# Designing a minibinder against a NarL/FixJ family response regulator

The target is a DNA-binding NarL/FixJ family response regulator from Actinomycetes, possibly a single domain of it.

Target sequence: MSWGSGTTNGRPGPELPPGVVDVAVALPRSLIRSGVEHVLAADARVRLVGRADQAAVVVCGPGFPTGPHTVVVGAEAPGETAVAVDWLAVPERLVDAVLHAAARPADGRSRVRPPLGRREVEALRWVAQGLTHRQVGRRMGLTEETVNTYLKRVRGKLDAHNRAVLIRRAAELGYLVG

Starting binder sequence: SELEQMLAFFERNYRRLERIMKKVLKIVGENDKKDVEKSFKEPLRETQRLIEETKRLIEEERARQ

Computed backbone of the complex, before any changes:
Amino acid sequence: MSWGSGTTNGRPGPELPPGVVDVAVALPRSLIRSGVEHVLAADARVRLVGRADQAAVVVCGPGFPTGPHTVVVGAEAPGETAVAVDWLAVPERLVDAVLHAAARPADGRSRVRPPLGRREVEALRWVAQGLTHRQVGRRMGLTEETVNTYLKRVRGKLDAHNRAVLIRRAAELGYLVG
Amino acid sequence: SELEQMLAFFERNYRRLERIMKKVLKIVGENDKKDVEKSFKEPLRETQRLIEETKRLIEEERARQ
């Protein structure tokens, strides 16, 4: 269970992001919910998902039932299994609380989604620069079909179903620039 | 105040999104530039909406005091 060292095949390059935690927000519509979603969407270590049953961590409000994988925003003293966060003073603490909740062992299973693999990132970067899958295959020493498979997995991991959204999400998550 | 902290965070995120957009537009293929730039418009517009809403709420709070 290790992230890459931040180098790619002996070349200096941007560090690969750590594992990604899928997070659902269970707050009523409000400025508070929008702020929470913005904080979470801005950090490459987490990814917003629409359904709580697909999430490793649920972010919720005060008075909501709590568990080992919940983060309660704005709570005073949460239940014994929740993490309270004053996210407005230090937004990074909200993300840290989510990462901490994801790491808690409730049933012995990891709740951290694996990141893109190094080869997946390489293929993604070529495609973002305008290469076709065949051209990417030539650059990477892979068949076009293998490249198609890598990029299909990337699209699924990033929940991106068109090219421009894929490139934007990859950039936001730190896979392309930096 | 809470609202002022939210405003500052939304303003920082707007600047972050703009910076990312500018950086990625320098590396993407020419045929993708327009569509990629367009894909940033919705998150940027939503962030600007939150900034404006937060400013309005700050003004309302001050007027009641």

All structures here are computed models, and every binding outcome is a prediction drawn from them rather than a measurement.

## The middle of each binder helix

Problem 1. The starting design is the current lead. What does L17->I/S39->D, one substitution in each helix, do to it?

Solution. Predicted affinity decreases sharply, and both substitutions are dropped. In the current lead, L17 rests against target E172, while S39 touches target A164 and R168 and hydrogen-bonds to R168 through its backbone. The variant cannot be placed reliably on the target, so there are no new contacts to show which substitution is responsible.

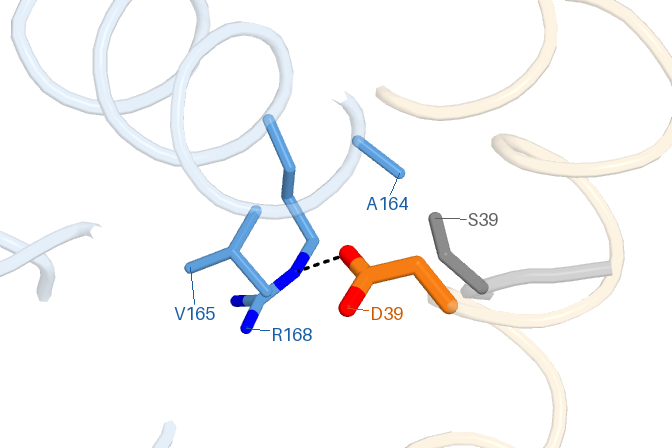
S39->D beside target A164, V165 and R168, with the old side chain in gray, the new one in orange and target residues in blue. In every panel, a dashed line is a polar contact in that particular model; the text goes by what most predictions agree on, which may be fewer bonds.

## Helix 1 near target V39 and P91

Problem 2. How does the binder fare with E2->F/F9->Y, both early in helix 1?

Solution. It comes out ahead in the prediction and becomes the current lead. E2 has no consistent partner, whereas F2 lies against target I32, W87 and L88, a nonpolar patch suited to a phenyl ring. F9 touches target H38 and V39; Y9 meets V39, P91 and E92 and hydrogen-bonds to the V39 backbone. Binder M6 loses target I32. Either substitution could supply the gain.

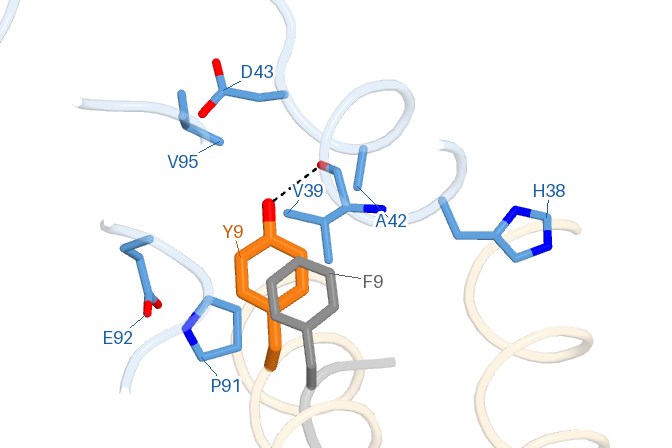
F9->Y among target H38, V39, P91 and E92.

Problem 3. What follows from Y9->D/L50->M, which also alters helix 2?

Solution. Predicted binding is weaker, so the current lead stands. D9 only grazes target P91, giving up the tyrosine's packing and hydrogen bond. L50 sits against target H38, but M50 merely brushes S34 and H38. A short, charged side chain probably suits the largely nonpolar site around position 9 poorly, although M50 may share the blame.

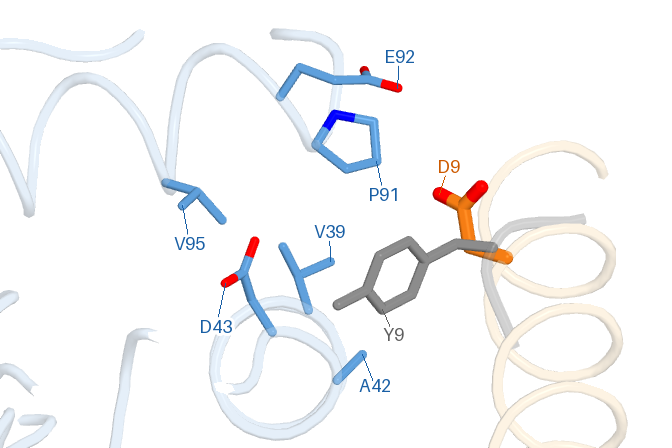
Y9->D with target V39, P91 and E92.

## The loop and the start of helix 2

Problem 4. V28->R/D32->G changes the connecting loop and the start of helix 2. What is the result?

Solution. The pair is predicted to destabilize the complex severely and is discarded. V28 makes only glancing contact, but D32 lies against target R163 and I167 and forms a salt bridge with R163. The variant has no dependable bound arrangement. Glycine cannot make that bridge and tends to loosen helices, while R28 might repel target R163, but the trial does not separate these possibilities.

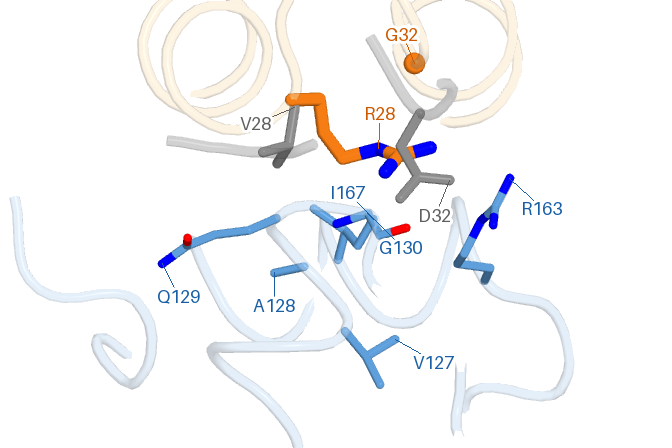
V28->R/D32->G near target A128, Q129, R163 and I167.

## Along helix 1

Problem 5. What is the effect of Q5->F, which puts a ring in place of a polar side chain?

Solution. Predicted affinity decreases, and Q5 stays. The glutamine leans on target L88 and A89, whereas F5 finds no lasting contact, and binder F2 also loses target L88. Added hydrophobic surface seems to be of little use when it does not settle against the target.

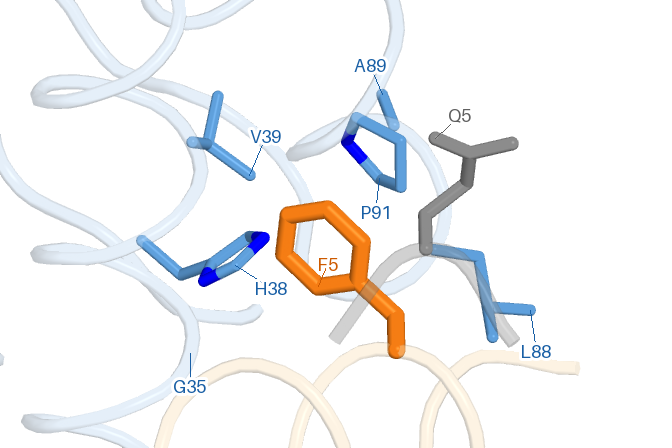
Q5->F with target L88, A89 and P91.

Problem 6. How does the charge-preserving substitution R16->K compare with the current lead?

Solution. Predicted binding is stronger, and K16 is carried forward. R16 only skims target A42 and E172, and K16 has no persistent contact at all. The contacts do not explain this gain.

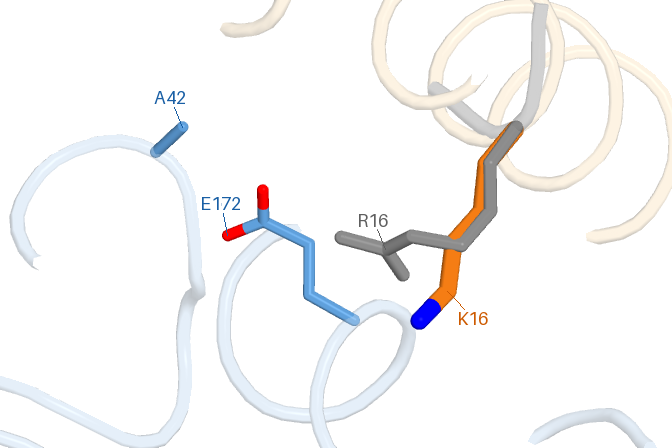
R16->K with target A42 and E172.

Problem 7. What happens when M6->N/Y9->T puts two small polar residues on helix 1?

Solution. The variant comes out behind in the prediction and is set aside. M6 covers target G35 and V39, while N6 hardly reaches G35 and P91. T9 keeps target P91 but loses V39, A42, E92 and the hydrogen bond. Binder F2 and Q5 also lose target L31 and A89, respectively. Thinner packing along the helix is a likely cause, with each substitution's share unknown.

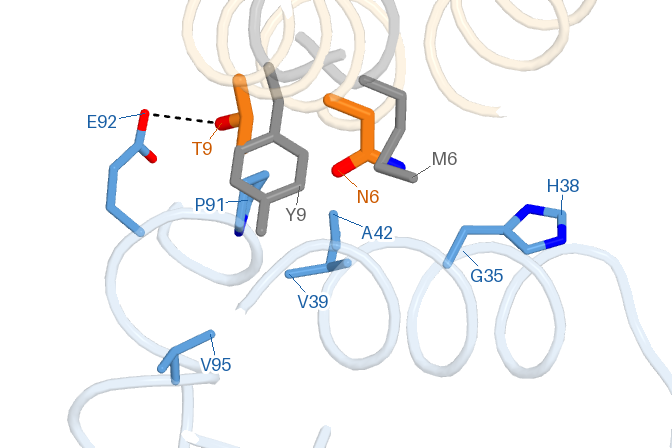
M6->N/Y9->T beside target G35, V39, A42 and P91.

## Helix 2 opposite target R168

Problem 8. P43->T replaces a proline within helix 2. How does the prediction respond?

Solution. Predicted affinity decreases, so the substitution is not kept. P43 rests on target R168, and T43 hydrogen-bonds to it instead. Binder S39 now bonds to R168 through its side chain rather than its backbone, and binder V24 gains target V177. These contacts give no clear reason for the decline; an extra hydrogen bond does not guarantee a gain.

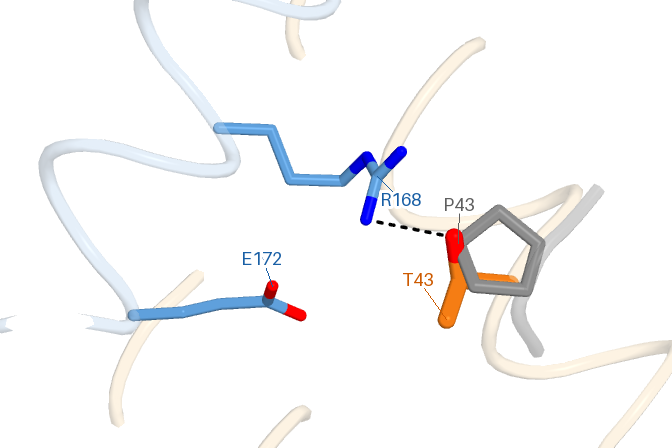
P43->T beside target R168 and E172.

Problem 9. What does F40->M do, one helical turn earlier?

Solution. Predicted binding is much weaker, and F40 remains. Both side chains touch target R168, and binder S39 gains a side-chain hydrogen bond to it. The losses lie on helix 1: F2 leaves target L31, M6 leaves target V39, and Y9 loses its hydrogen bond. The rigid ring may help hold the two helices in register in a way that flexible methionine cannot.

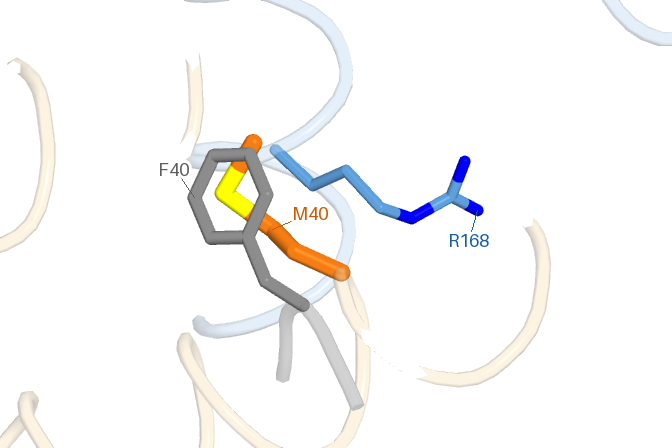
F40->M next to target R168.

Problem 10. How does P43->R, a long cationic replacement for the proline, fare?

Solution. It is predicted to stabilize the complex and joins the current lead. R43 preserves the packing against target R168 and adds a salt bridge to target E172, which apparently outweighs having two positive charges close together. Binder S39 switches its hydrogen bond just as it does with T43, so that switch alone is unlikely to explain the gain.

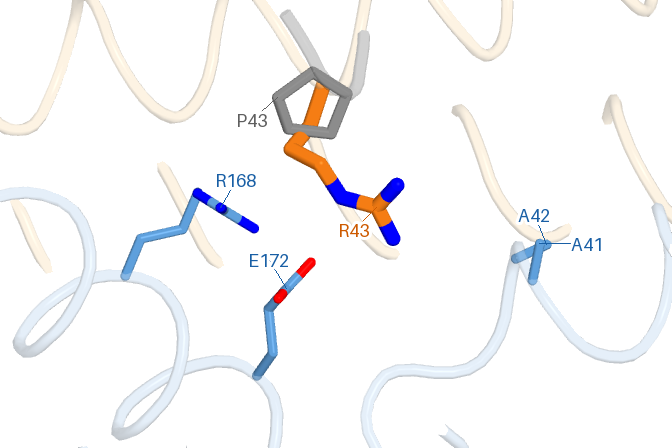
P43->R with target A41, A42, R168 and E172.

## Helix 1 opposite target E92

Problem 11. What comes of R12->K on helix 1?

Solution. Predicted affinity is essentially unchanged, and the current lead keeps R12. Either side chain forms a salt bridge with target E92, which suggests that both cations serve here. Binder I20 loses target E172 at no evident cost.

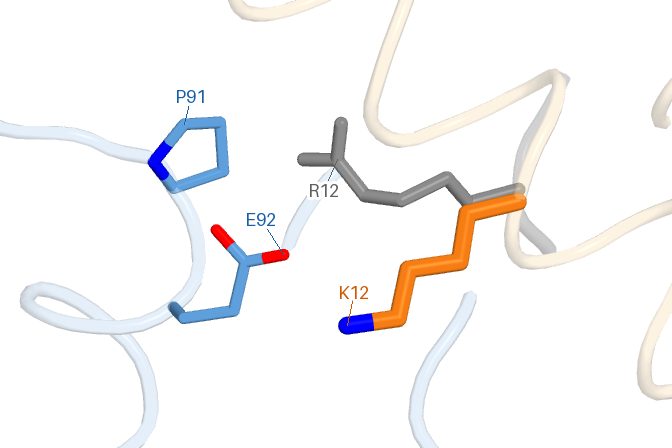
R12->K beside target P91 and E92.

Problem 12. Y9->F removes the tyrosine's hydroxyl. What is the outcome?

Solution. The two designs come out about level in the prediction, and Y9 is retained. F9 still meets target V39, A42 and P91 but lacks the E92 contact and the hydrogen bond to V39. The ring therefore seems to matter more than the hydroxyl. This hints that F2 supplies the gain in trial 2, though E2->F is never tested alone.

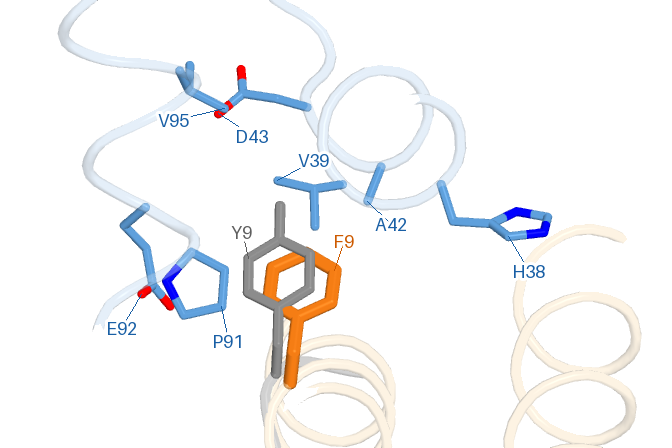
Y9->F among target V39, A42, P91 and E92.

## Facing the target's C-terminal region

Problem 13. How does R43->V, a small branched residue on helix 2, compare?

Solution. Predicted binding weakens, leaving the current lead in place. V43 still touches target R168 but cannot form the salt bridge to E172, and binder S39 loses its packing against R168. Nonpolar contact alone appears not to replace the charge pair.

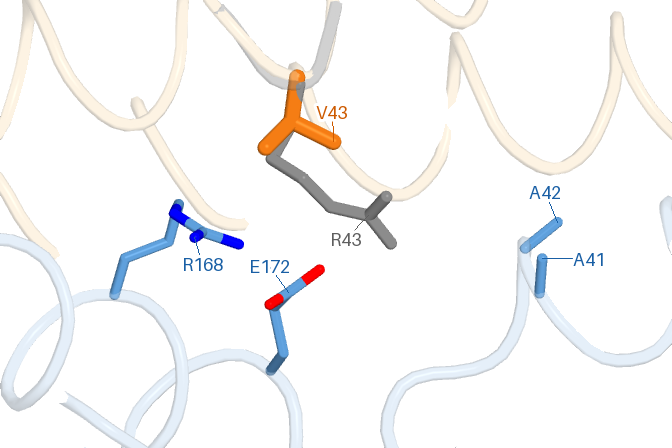
R43->V near target R168 and E172.

Problem 14. What does I27->R do at the end of helix 1?

Solution. Predicted affinity holds about steady, and the substitution is not adopted. I27 lies against target L176 and V177, whereas R27 only brushes A128 and Q129. Binder K23 loses target V177, while binder V28 gains target I167. Either the new contact compensates, or packing against the target's tail contributes little.

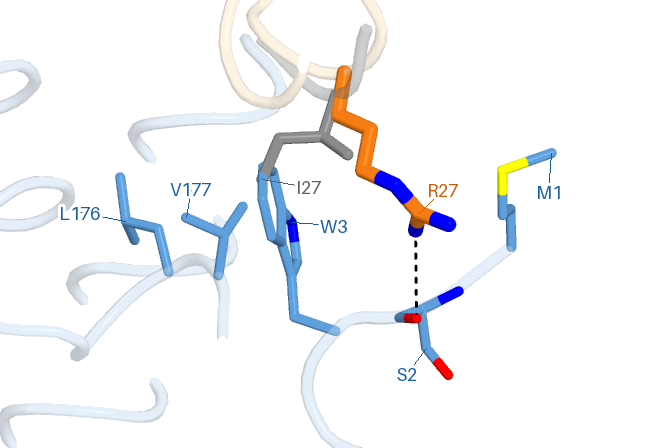
I27->R with target M1, S2, W3, L176 and V177.

Problem 15. Isoleucine is one carbon larger than valine. What does R43->I give?

Solution. This variant falls behind in the prediction, so R43 stays. I43 touches target R168 without bridging to E172, and binder F2 and Q5 lose target L88 and A89, respectively. The missing salt bridge is a plausible cause shared with valine, although both residues are also beta-branched and less suited to a helix than arginine.

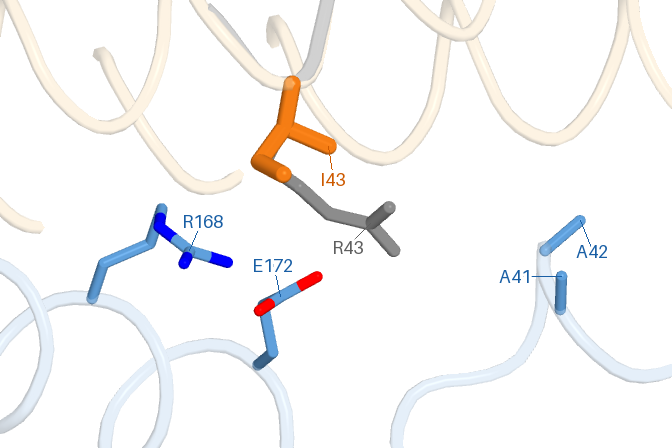
R43->I near target R168 and E172.

Problem 16. S39->V/R43->E removes a hydroxyl and reverses a charge on helix 2. What results?

Solution. Predicted affinity decreases steeply, and neither substitution is kept. V39 retains packing against target A164 and R168 but loses the serine's hydrogen bond. E43 forms a salt bridge with target R168 yet sits close to the negative E172, with which binder I20 loses contact. Repulsion and the lost hydrogen bond may both contribute.

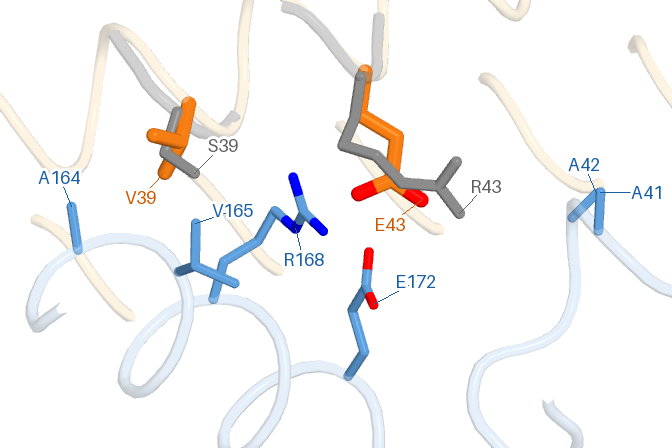
S39->V/R43->E beside target A164, R168 and E172.

## Across both binder helices

Problem 17. How does Y9->L/D35->S, with one substitution per helix, affect the complex?

Solution. The pair is predicted to destabilize it, and the current lead is unchanged. L9 contacts target G35 and V39, giving up A42, P91, E92 and the hydrogen bond. Binder position 35 only grazes target A164 either way. Binder M6 and F10 gain nonpolar contacts, while F2 loses target L31 and W87 and Q5 loses target A89. Helix 1 may sit differently without the ring, though an effect of S35 cannot be excluded.

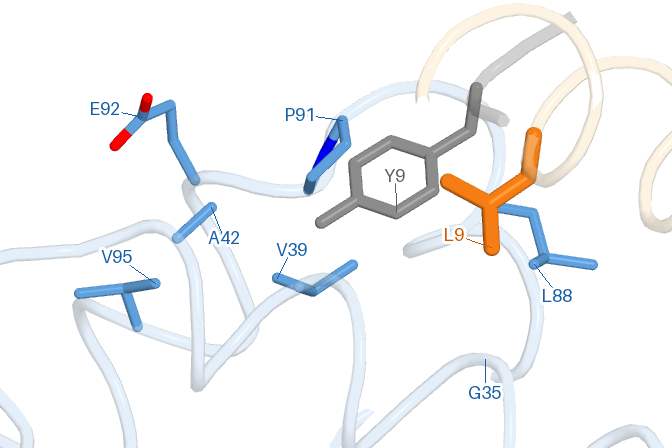
Y9->L among target G35, V39, A42 and P91.

Problem 18. What happens with F2->E/R43->T, which restores the original glutamate at position 2?

Solution. Predicted binding is weaker, and the pair is rejected. F2 touches target L31, I32, W87 and L88, of which E2 keeps only L88. T43 hydrogen-bonds to target R168 but has no bridge to E172. Binder M6 and I20 lose target V39 and E172, respectively, while binder F10 gains target A42. Both the uncovered nonpolar patch and the missing bridge could account for the decline.

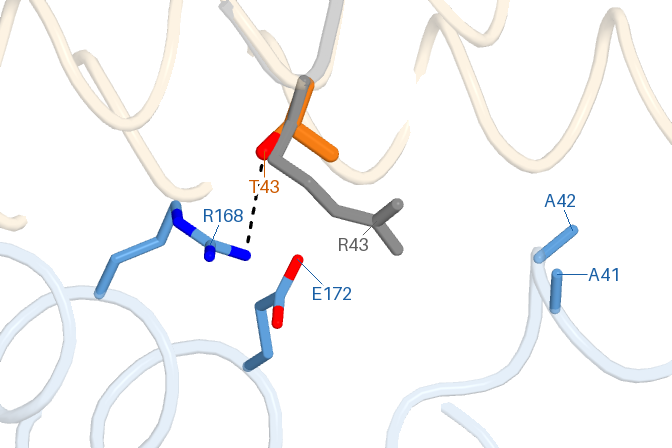
R43->T near target R168 and E172.

## The whole interface

The best design is the one from trial 10. It carries E2->F/F9->Y/R16->K/P43->R, its interface is modeled with confidence, and its predicted binding is far stronger than that of the starting design.

Final binder sequence: SFLEQMLAYFERNYRKLERIMKKVLKIVGENDKKDVEKSFKERLRETQRLIEETKRLIEEERARQ

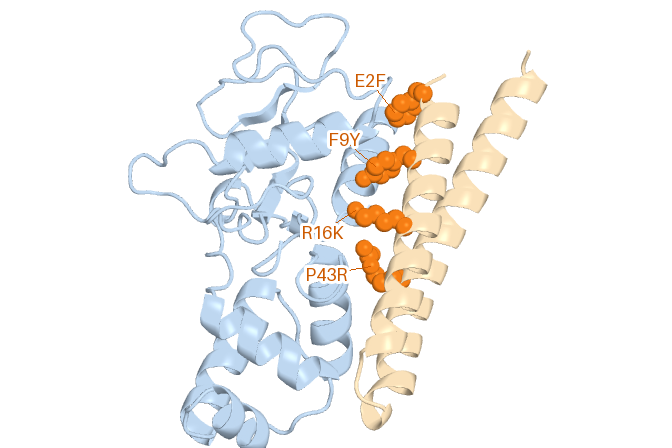
The whole final complex, with the target in pale blue, the binder in pale orange and side chains that differ from the start as orange spheres.

On helix 1, the predictions favor nonpolar coverage: F2 against target L31, I32, W87 and L88, M6 against G35 and V39, and an aromatic ring at position 9 against V39, A42 and P91. Tyrosine and phenylalanine serve about equally at 9, while aspartate, threonine and leucine appear only in paired substitutions that fall behind. Glutamine is preferred to phenylalanine at 5, either arginine or lysine at 12 pairs with target E92, and lysine is preferred to arginine at 16 for no visible reason. Position 27 tolerates arginine.

On helix 2, the predictions favor phenylalanine over methionine at 40, and arginine at 43, where it lies along target R168 and reaches E172. Threonine, valine and isoleucine are best avoided at 43. With less certainty, because the evidence comes from paired substitutions, the predictions also favor keeping D32 opposite target R163, keeping a small hydrogen-bonding serine at 39, and avoiding acidic side chains at 39 and 43 despite the nearby positive charge of target R168.